Designing a nanobody against a Sphingomonas UPF0235 protein

This site on the UPF0235 protein D3876_05200 from Sphingomonas poses a problem of mixed chemistry. A helix rich in glutamate and arginine lies beside a short strand bearing a tryptophan. A binder has to cover nonpolar surface while finding partners for the charged groups it shields from water.

Target sequence: MAVWRADAKGITVSVRVTPRASRDAVLEPKGGWLPVRLRAPPVEGAANGALVRFLASALDLPRRDVMIRSGEAARLKHVRLEGDPERLAEALERLYRASP

Starting nanobody: QVQLQESGGGLVQPGGSLRLSCAASGRSISRYSMSWFRQAPGKEREFVAVALPSGGSTFYADSVQGRFTVSRDDAKNTVYLQMNSLKPEDTAVYYCAILEMRGFRILNRYWGQGTQVTVSS

Predicted starting complex, target first:
């Protein structure tokens, strides 16, 4: 079951956001979704902003290369990451392996 | 210095299957992501699949998800691409690649010579 899909210019990741967490973290994929925990409160603008900032920083991307494509008002989101798909795949796996 | 040699390409009918191999020499592949790309005439080389270093996950381009399977045999220093349910749109030269990273940045990517896959009735 694919957590993300790639094309020539990047990947689109299926993300399940949990707000009000004790720390920001990417967890091991489950059920076709990548769990992401955020300290941010469960308010749409705060959670979306925190998600973009966290992923951009964690994946060494400019913020402009991280975009929420769908699910802006929901905790199940599709996030677009612009960049080399192979690099992004390896970076994502390193992140969730580091957060057992 | 790493050298990559693809094999297993050929002509196949739509709906058919092929298995590509990529033999690596000069360096062990065990610590590196191994990937497949393809390039159709007049188009840019595009990502197809990656097998992350030993014990790691596999990921696929949306266009091949569910039809192609990448695997690796680190003991034989070889990576494979099983291609099922082939379509004319899969016609391309297929390249094996090894990714060298420093931190989260690409340092180098090394390419094989390519193998032609043609899907035609």
């Amino acid at each position: 079951m694919a957590v993300w899909r790639a094309d020539a210019k990047g990947i689109t990741v299926s993300v399940r956001v949990t707000p009000r967490a004790s720390r920001d973290a990417v967890l091991e994929p489950k059920g076709g979704w990548l769990p992401v925990r955020l300290r941010a409160p469960p308010v749409e603008g705060a959670a979306n902003g925190a998600l973009v900032r966290f992923l951009a920083s964690a994946l060494d991307l400019p913020r402009r290369d991280v975009m929420i494509r769908s699910g802006e008002a929901a905790r199940l989101k599709h996030v677009r990451l612009e960049g080399d798909p192979e690099r992004l795949a390896e970076a994502l796996e390193r992140l969730y392996r580091a957060s057992p | 210095q790493v050298q990559l040699q693809e094999s297993g390409g050929g002509l196949v009918q739509p709906g058919g299957s092929l298995r590509l191999s990529c033999a690596a020499s000069g360096r062990s592949i065990s610590r590196y992501s191994m990937s497949w790309f393809r390039q159709a005439p007049g188009k840019e080389r595009e990502f197809v699949a990656v097998a992350l270093p030993s014990g790691g996950s596999t990921f696929y381009a949306d266009s091949v998800q569910g039809r192609f399977t990448v695997s690796r045999d680190d003991a034989k220093n070889t990576v494979y691409l099983q291609m099922n349910s082939l379509k004319p749109e899969d016609t391309a030269v297929y390249y094996c690649a090894i990714l060298e990273m420093r931190g989260f940045r690409i340092l180098n990517r090394y390419w094989g010579q390519g193998t032609q896959v043609t899907v035609s009735s």

Each chain is numbered sequentially, without an antibody numbering scheme. Every structure and outcome here is a computed view of the interface, and none is a laboratory measurement. All mutations are in the binder, and each step starts from the best design so far.

Step 1. Do S to G at position 33 and L to K at position 99 compromise predicted binding?

Result: Yes, severely. In the starting design, S33 in CDR1 hydrogen-bonds to the target's E90, and L99 in CDR3 rests against its E86. The variant cannot be placed reliably on the target. Losing the hydroxyl, replacing a nonpolar contact with a flexible charge, or both could be responsible.

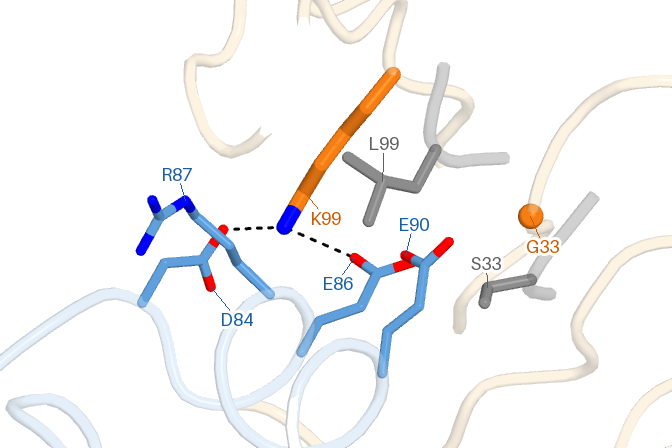
S to G at position 33 and L to K at position 99, with old side chains gray, new ones orange, and target residues D84, E86, R87 and E90 blue. The close-ups each come from a single predicted structure, whose polar contacts are dashed; the text counts only contacts that most of the models share.

Step 2. Imagine a version with only S to T at position 33 and L to V at position 99. How would its affinity compare?

Result: Predicted affinity is lower. T33 keeps the hydrogen bond to the target's E90 and adds contact with E86, which V99 also meets. These contacts do not explain the loss, although the shorter valine may fit less snugly.

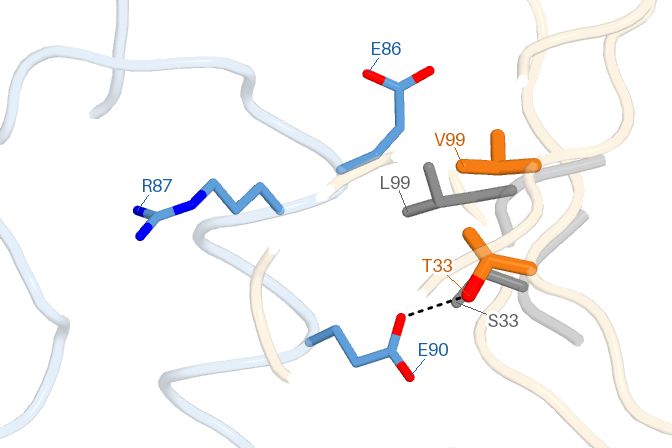
S to T at position 33 and L to V at position 99, beside target E86, R87 and E90.

Step 3. Is a variant with S to D at position 35 and F to W at position 59 an improvement?

Result: No, it is predicted to be a large step backward. Framework residue S35 hydrogen-bonds to the target's E86, while F59 in CDR2 lies against its W4 and A89. No dependable complex emerges for the variant. Aspartate may repel E86 and tryptophan may crowd its neighbors, but the effects cannot be separated.

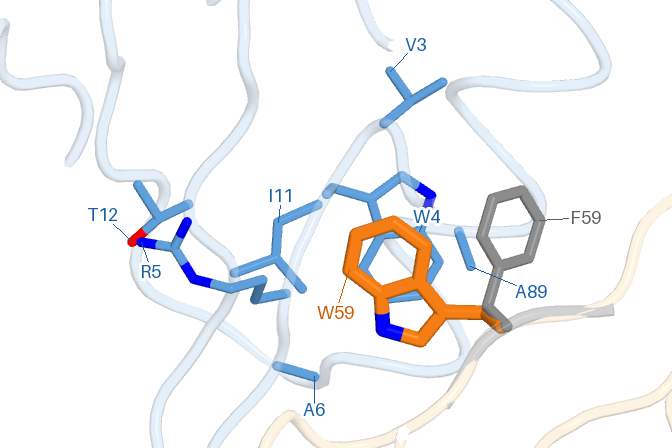
F to W at position 59, overlaid on the earlier pose, near target W4, R5, A6 and A89.

Step 4. Is it true that F to Y at position 59 and F to N at position 104 leave binding unaffected?

Result: No, predicted binding rises. Y59 meets the target's W4 and A89 as phenylalanine does. In CDR3, N104 keeps the backbone hydrogen bond to the target's R87, and trades packing against A91 and R94 for hydrogen bonds to R94 and the backbone of A58. An amide plausibly suits this polar patch, though neither mutation is tested alone. Both are carried forward.

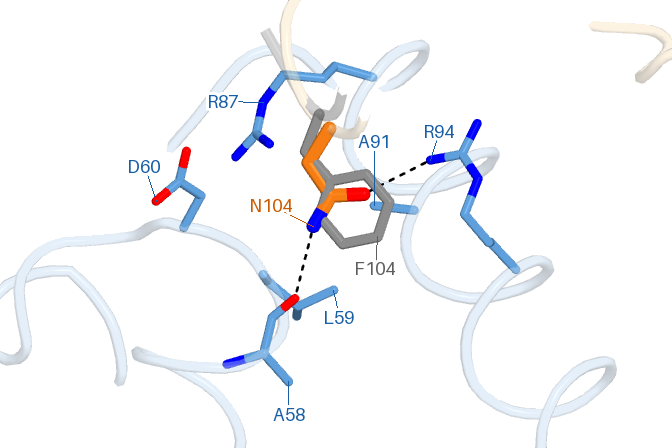
F to N at position 104, among target A58, L59, D60, R87, A91 and R94.

Step 5. Would L to G at position 52 make the binder better?

Result: Probably not; it looks far worse in the prediction. L52 in CDR2 lies across A89, E90 and E93 of the target helix, and with glycine there the binder finds no convincing placement. In this design, the leucine appears to help seat the loop.

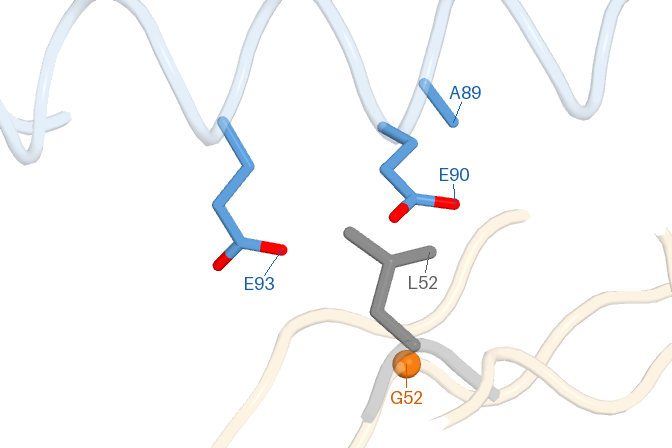
L to G at position 52, overlaid on the earlier pose, with target A89, E90 and E93.

Step 6. How does a variant with L to G at position 52 and P to S at position 53 stack up against the best design so far?

Result: Far behind it in predicted binding. The binder's P53 only grazes the target's E90, and the variant again has no reliable placement. Serine evidently does not make up for the missing leucine here.

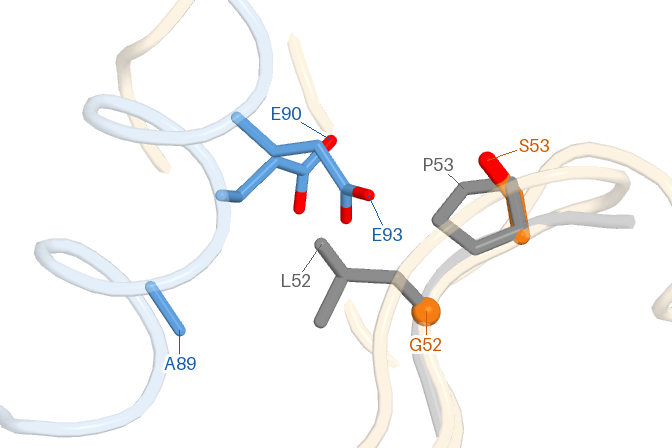
L to G at position 52 and P to S at position 53, overlaid on the earlier pose, with target A89, E90 and E93.

Step 7. Do P to S at position 53 and Y to G at position 59 compromise binding?

Result: They don't; they are predicted to strengthen it. S53 hydrogen-bonds to the target's E90 and R97, and its backbone also bonds to E90. Unlike proline, serine offers both a hydroxyl and a backbone NH. G59 scarcely reaches the target's W4, but the binder's L52 and S57 now settle against that ring.

Backbone hydrogen bonds from the binder's G55 and D62 to the target's R97 and A6, respectively, are lost. Removing the tyrosine may let CDR2 sit differently, but the gain belongs to the pair, and both mutations are kept.

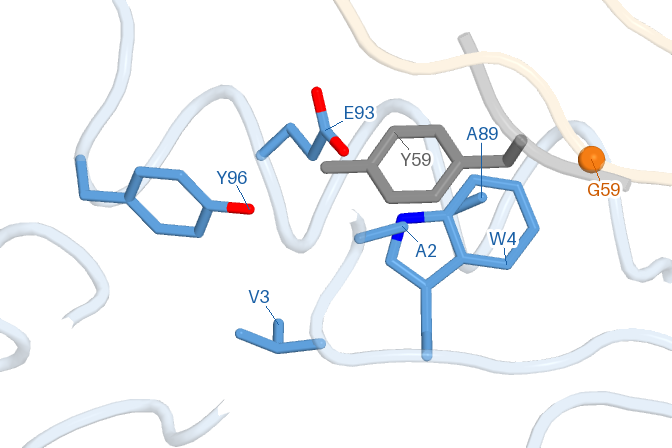
Y to G at position 59, near target V3, W4, A89 and E93.

Step 8. Imagine changing only L to H at position 52 and S to Y at position 54. How would affinity compare?

Result: It is predicted to be much lower. L52 now spans the target's W4, A89, E90 and E93, while S54 just brushes its R97. The variant's placement is too uncertain to show new contacts. One or both rings may fit poorly where CDR2 meets the helix.

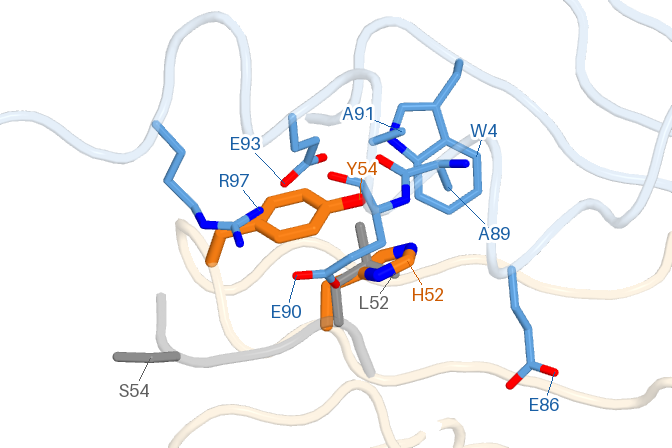
L to H at position 52 and S to Y at position 54, overlaid on the earlier pose, near target W4, A89, E90, E93 and R97.

Step 9. Is a variant with S to K at position 33 and G to Q at position 56 an improvement?

Result: No, predicted binding falls sharply. S33 by now sits lightly against the target's E86 and E90, as G56 does against E93 and R97. K33 leans on E90 without forming a salt bridge, and Q56 finds no lasting partner. Despite gains elsewhere, the binder's L52 loses its packing on W4 and E90, and S53 loses its backbone bond to E90. The long lysine may be displacing CDR2, though it is not tested alone.

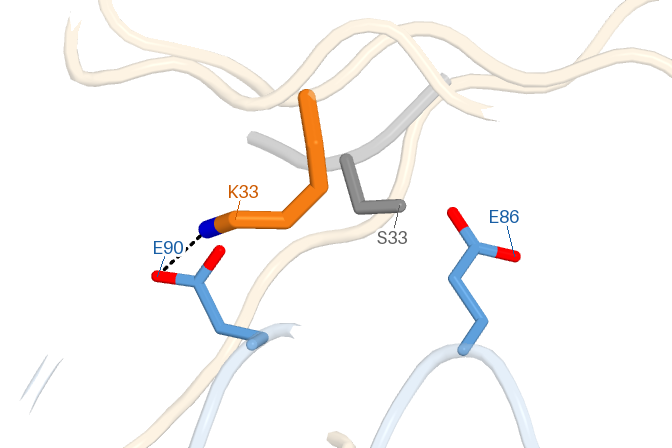
S to K at position 33, beside target E86 and E90.

Step 10. Is it true that L to V at position 99 leaves binding unaffected?

Result: No, predicted binding drops. Leucine sits against the target's E86, which valine hardly reaches. The binder's S57 and I106 also lose their packing on the target's W4 and D84, respectively. Side-chain length seems to matter here, which may also account for step 2.

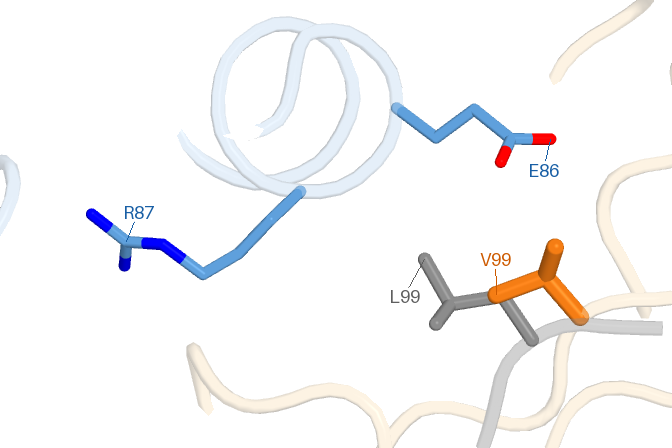
L to V at position 99, beside target E86 and R87.

Step 11. Would S to Q at position 33 and I to K at position 106 make the binder better?

Result: Probably not; the prediction looks worse. Q33 hydrogen-bonds to the backbone of the target's E86 and rests on E90. In CDR3, I106 lies against the target's D84 and R87, whereas K106 forms a salt bridge with D84. The new contacts look attractive and do not explain the decline.

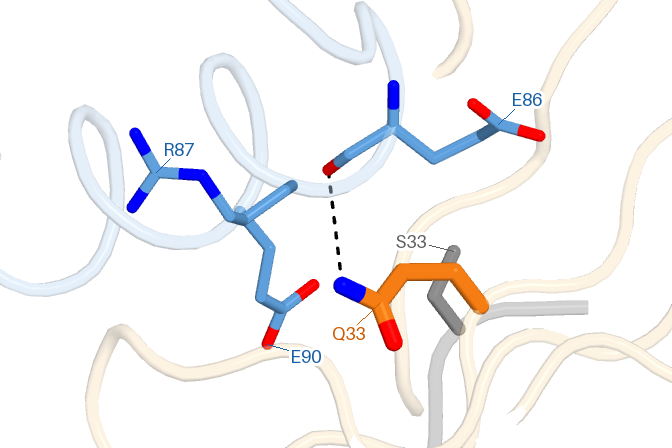
S to Q at position 33, beside target E86, R87 and E90.

Step 12. How does a variant with G to D at position 103 and R to D at position 105 stack up against the best design so far?

Result: Behind it in predicted binding. D103 preserves the backbone hydrogen bond to the target's R94. At position 105, however, a salt bridge with the target's D60 gives way to neighboring negative charges. Repulsion is a likely cause, despite a new hydrogen bond from the binder's N104 to D60, although D103 may contribute.

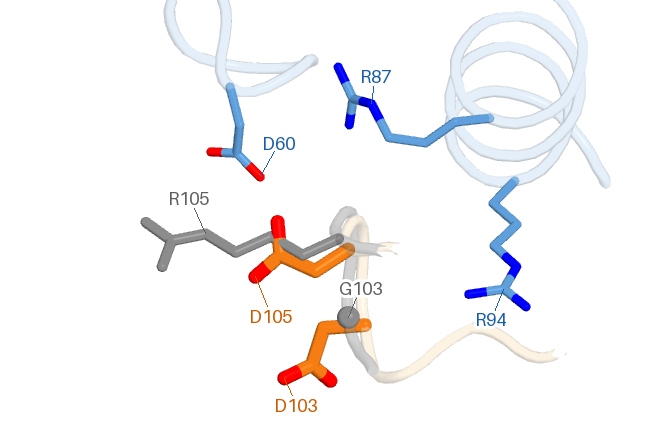
G to D at position 103 and R to D at position 105, with target D60, R87 and R94.

Step 13. Does I to K at position 106 alone compromise binding?

Result: No, predicted binding is about the same. K106 makes only glancing contact with the target's D84 and R87, while the binder's L99 picks up contact with R87. This tolerance points to Q33 as the likely liability in step 11. The lysine is not carried forward.

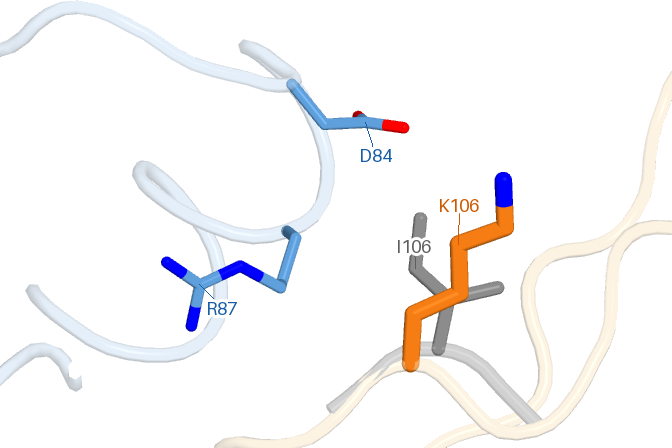
I to K at position 106, beside target D84 and R87.

Step 14. Imagine a version differing only by L to Y at position 52. How would its affinity compare?

Result: Predicted affinity is far lower. Y52 contacts the target's W4, A89 and E93, and hydrogen-bonds to W4 and the backbone of A89. Yet it gives up packing on E90, the binder's S53 loses its hydrogen bonds to that glutamate, and V50 comes away from the target's E86. The larger ring seems to win its contacts at its neighbors' expense.

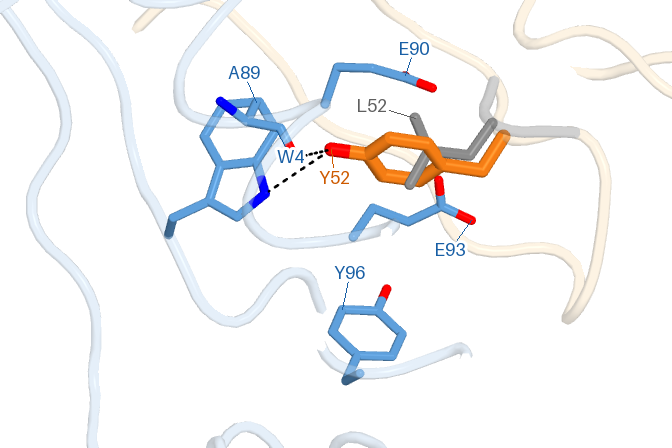
L to Y at position 52, with the old binder overlaid on the new pose, near target W4, A89, E90, E93 and Y96.

Step 15. Is G to T at position 59 an improvement over the best design so far?

Result: No, it is a large predicted setback. T59 gains packing and a hydrogen bond with the target's W4. However, the binder's S57 loses its packing on W4 and its backbone bond to E93, and S53 loses its backbone bond to E90. Earlier designs accommodate a ring at position 59, so the need for space seems specific to the CDR2 arrangement adopted in step 7.

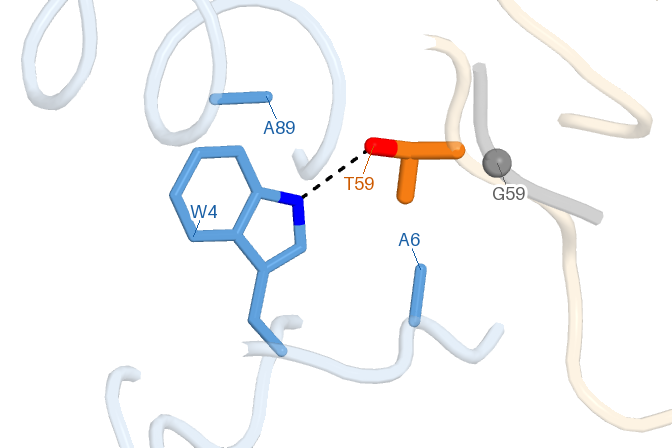
G to T at position 59, beside target W4, A6 and A89.

Step 16. Is it true that V to H at position 50 and G to L at position 55 leave binding unaffected?

Result: No, predicted binding drops steeply. H50 keeps valine's contact with the target's E86 and also reaches W4, which the binder's S57 no longer covers. Position 55 exchanges a faint contact with the target's R97 for one with E93. Crowding in CDR2 is possible, but these modest changes hardly explain so large a loss.

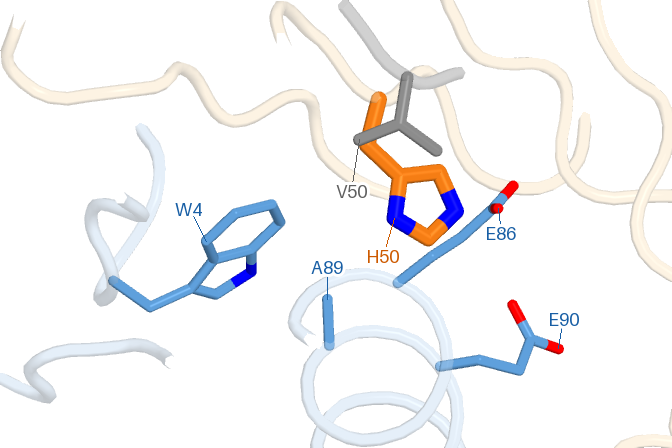
V to H at position 50, near target W4, E86, A89 and E90.

Step 17. Would L to G at position 52 make the best design so far better?

Result: Probably, yes; predicted binding improves, and the mutation is kept. G52 only skims the target's W4 and E93, and the binder shifts. Its V50 leaves the target's E86, and its S53 stops bonding to E90. In exchange CDR1 engages, with the R31 backbone bonding to the target's R97, and S33 bonding to E93 and, through its backbone, to E90.

The same mutation does badly in steps 5 and 6, and the step 6 variant differs from this one only in having Y59. Glycine at position 59 therefore appears to permit a fit that tyrosine blocks.

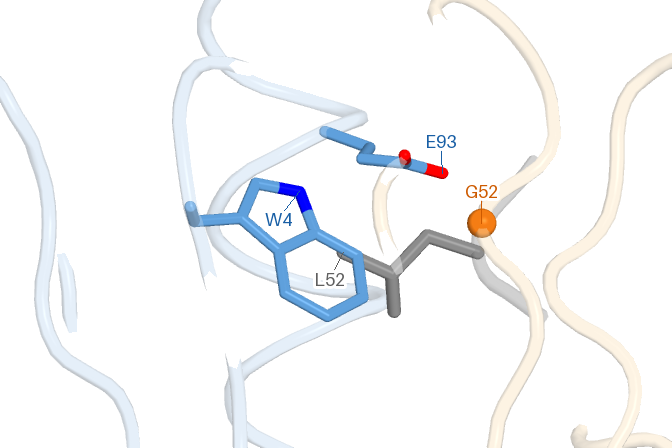
L to G at position 52, with the old binder overlaid on the new pose, beside target W4 and E93.

The best design overall comes from step 17: QVQLQESGGGLVQPGGSLRLSCAASGRSISRYSMSWFRQAPGKEREFVAVAGSSGGSTGYADSVQGRFTVSRDDAKNTVYLQMNSLKPEDTAVYYCAILEMRGNRILNRYWGQGTQVTVSS

It differs from the start by L to G at position 52, P to S at position 53, F to G at position 59 and F to N at position 104. Its predicted binding is far better, and its interface is modelled with confidence.

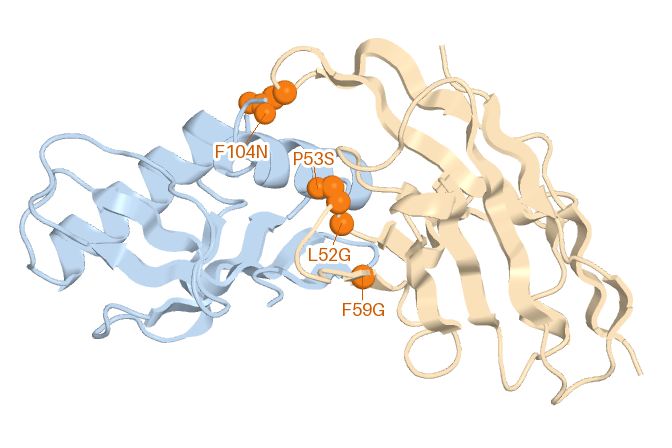
The final complex, with the target pale blue, the binder pale orange and side chains that differ from the start as orange spheres.

The predictions favor a binder that meets the charged helix with small hydrogen-bonding side chains. S33 serves the target's E90 and E93, and S53 serves E93. Longer nonpolar side chains cover the rest, with L99 against the target's E86 and R87, and M101 against R87, E90, A91 and R94. Nearby, the binder's R109 pairs with the target's D84 and E86, and the polar N104 bonds to the A58 backbone and to R87. M101 and R109 are never varied, so their value is inferred from contacts alone. Position 106 accepts isoleucine or lysine.

Toward the target's strand, the predictions favor a compact CDR2, with glycine at position 52 only alongside glycine at 59. The binder's V50 and S57 then cover the target's W4, while the backbones of G55, T58 and Y60 bond to the target's backbone at A2 and A6.

Changes to avoid, on this computed evidence, are valine at 99, tyrosine at 52 and threonine at 59. Paired mutations also cast doubt on larger side chains at 33, aspartate at 35 or 105, and extra bulk elsewhere in CDR2. A new contact is worth weighing against those its neighbors lose, and a rejected mutation can merit another try once the surrounding residues change.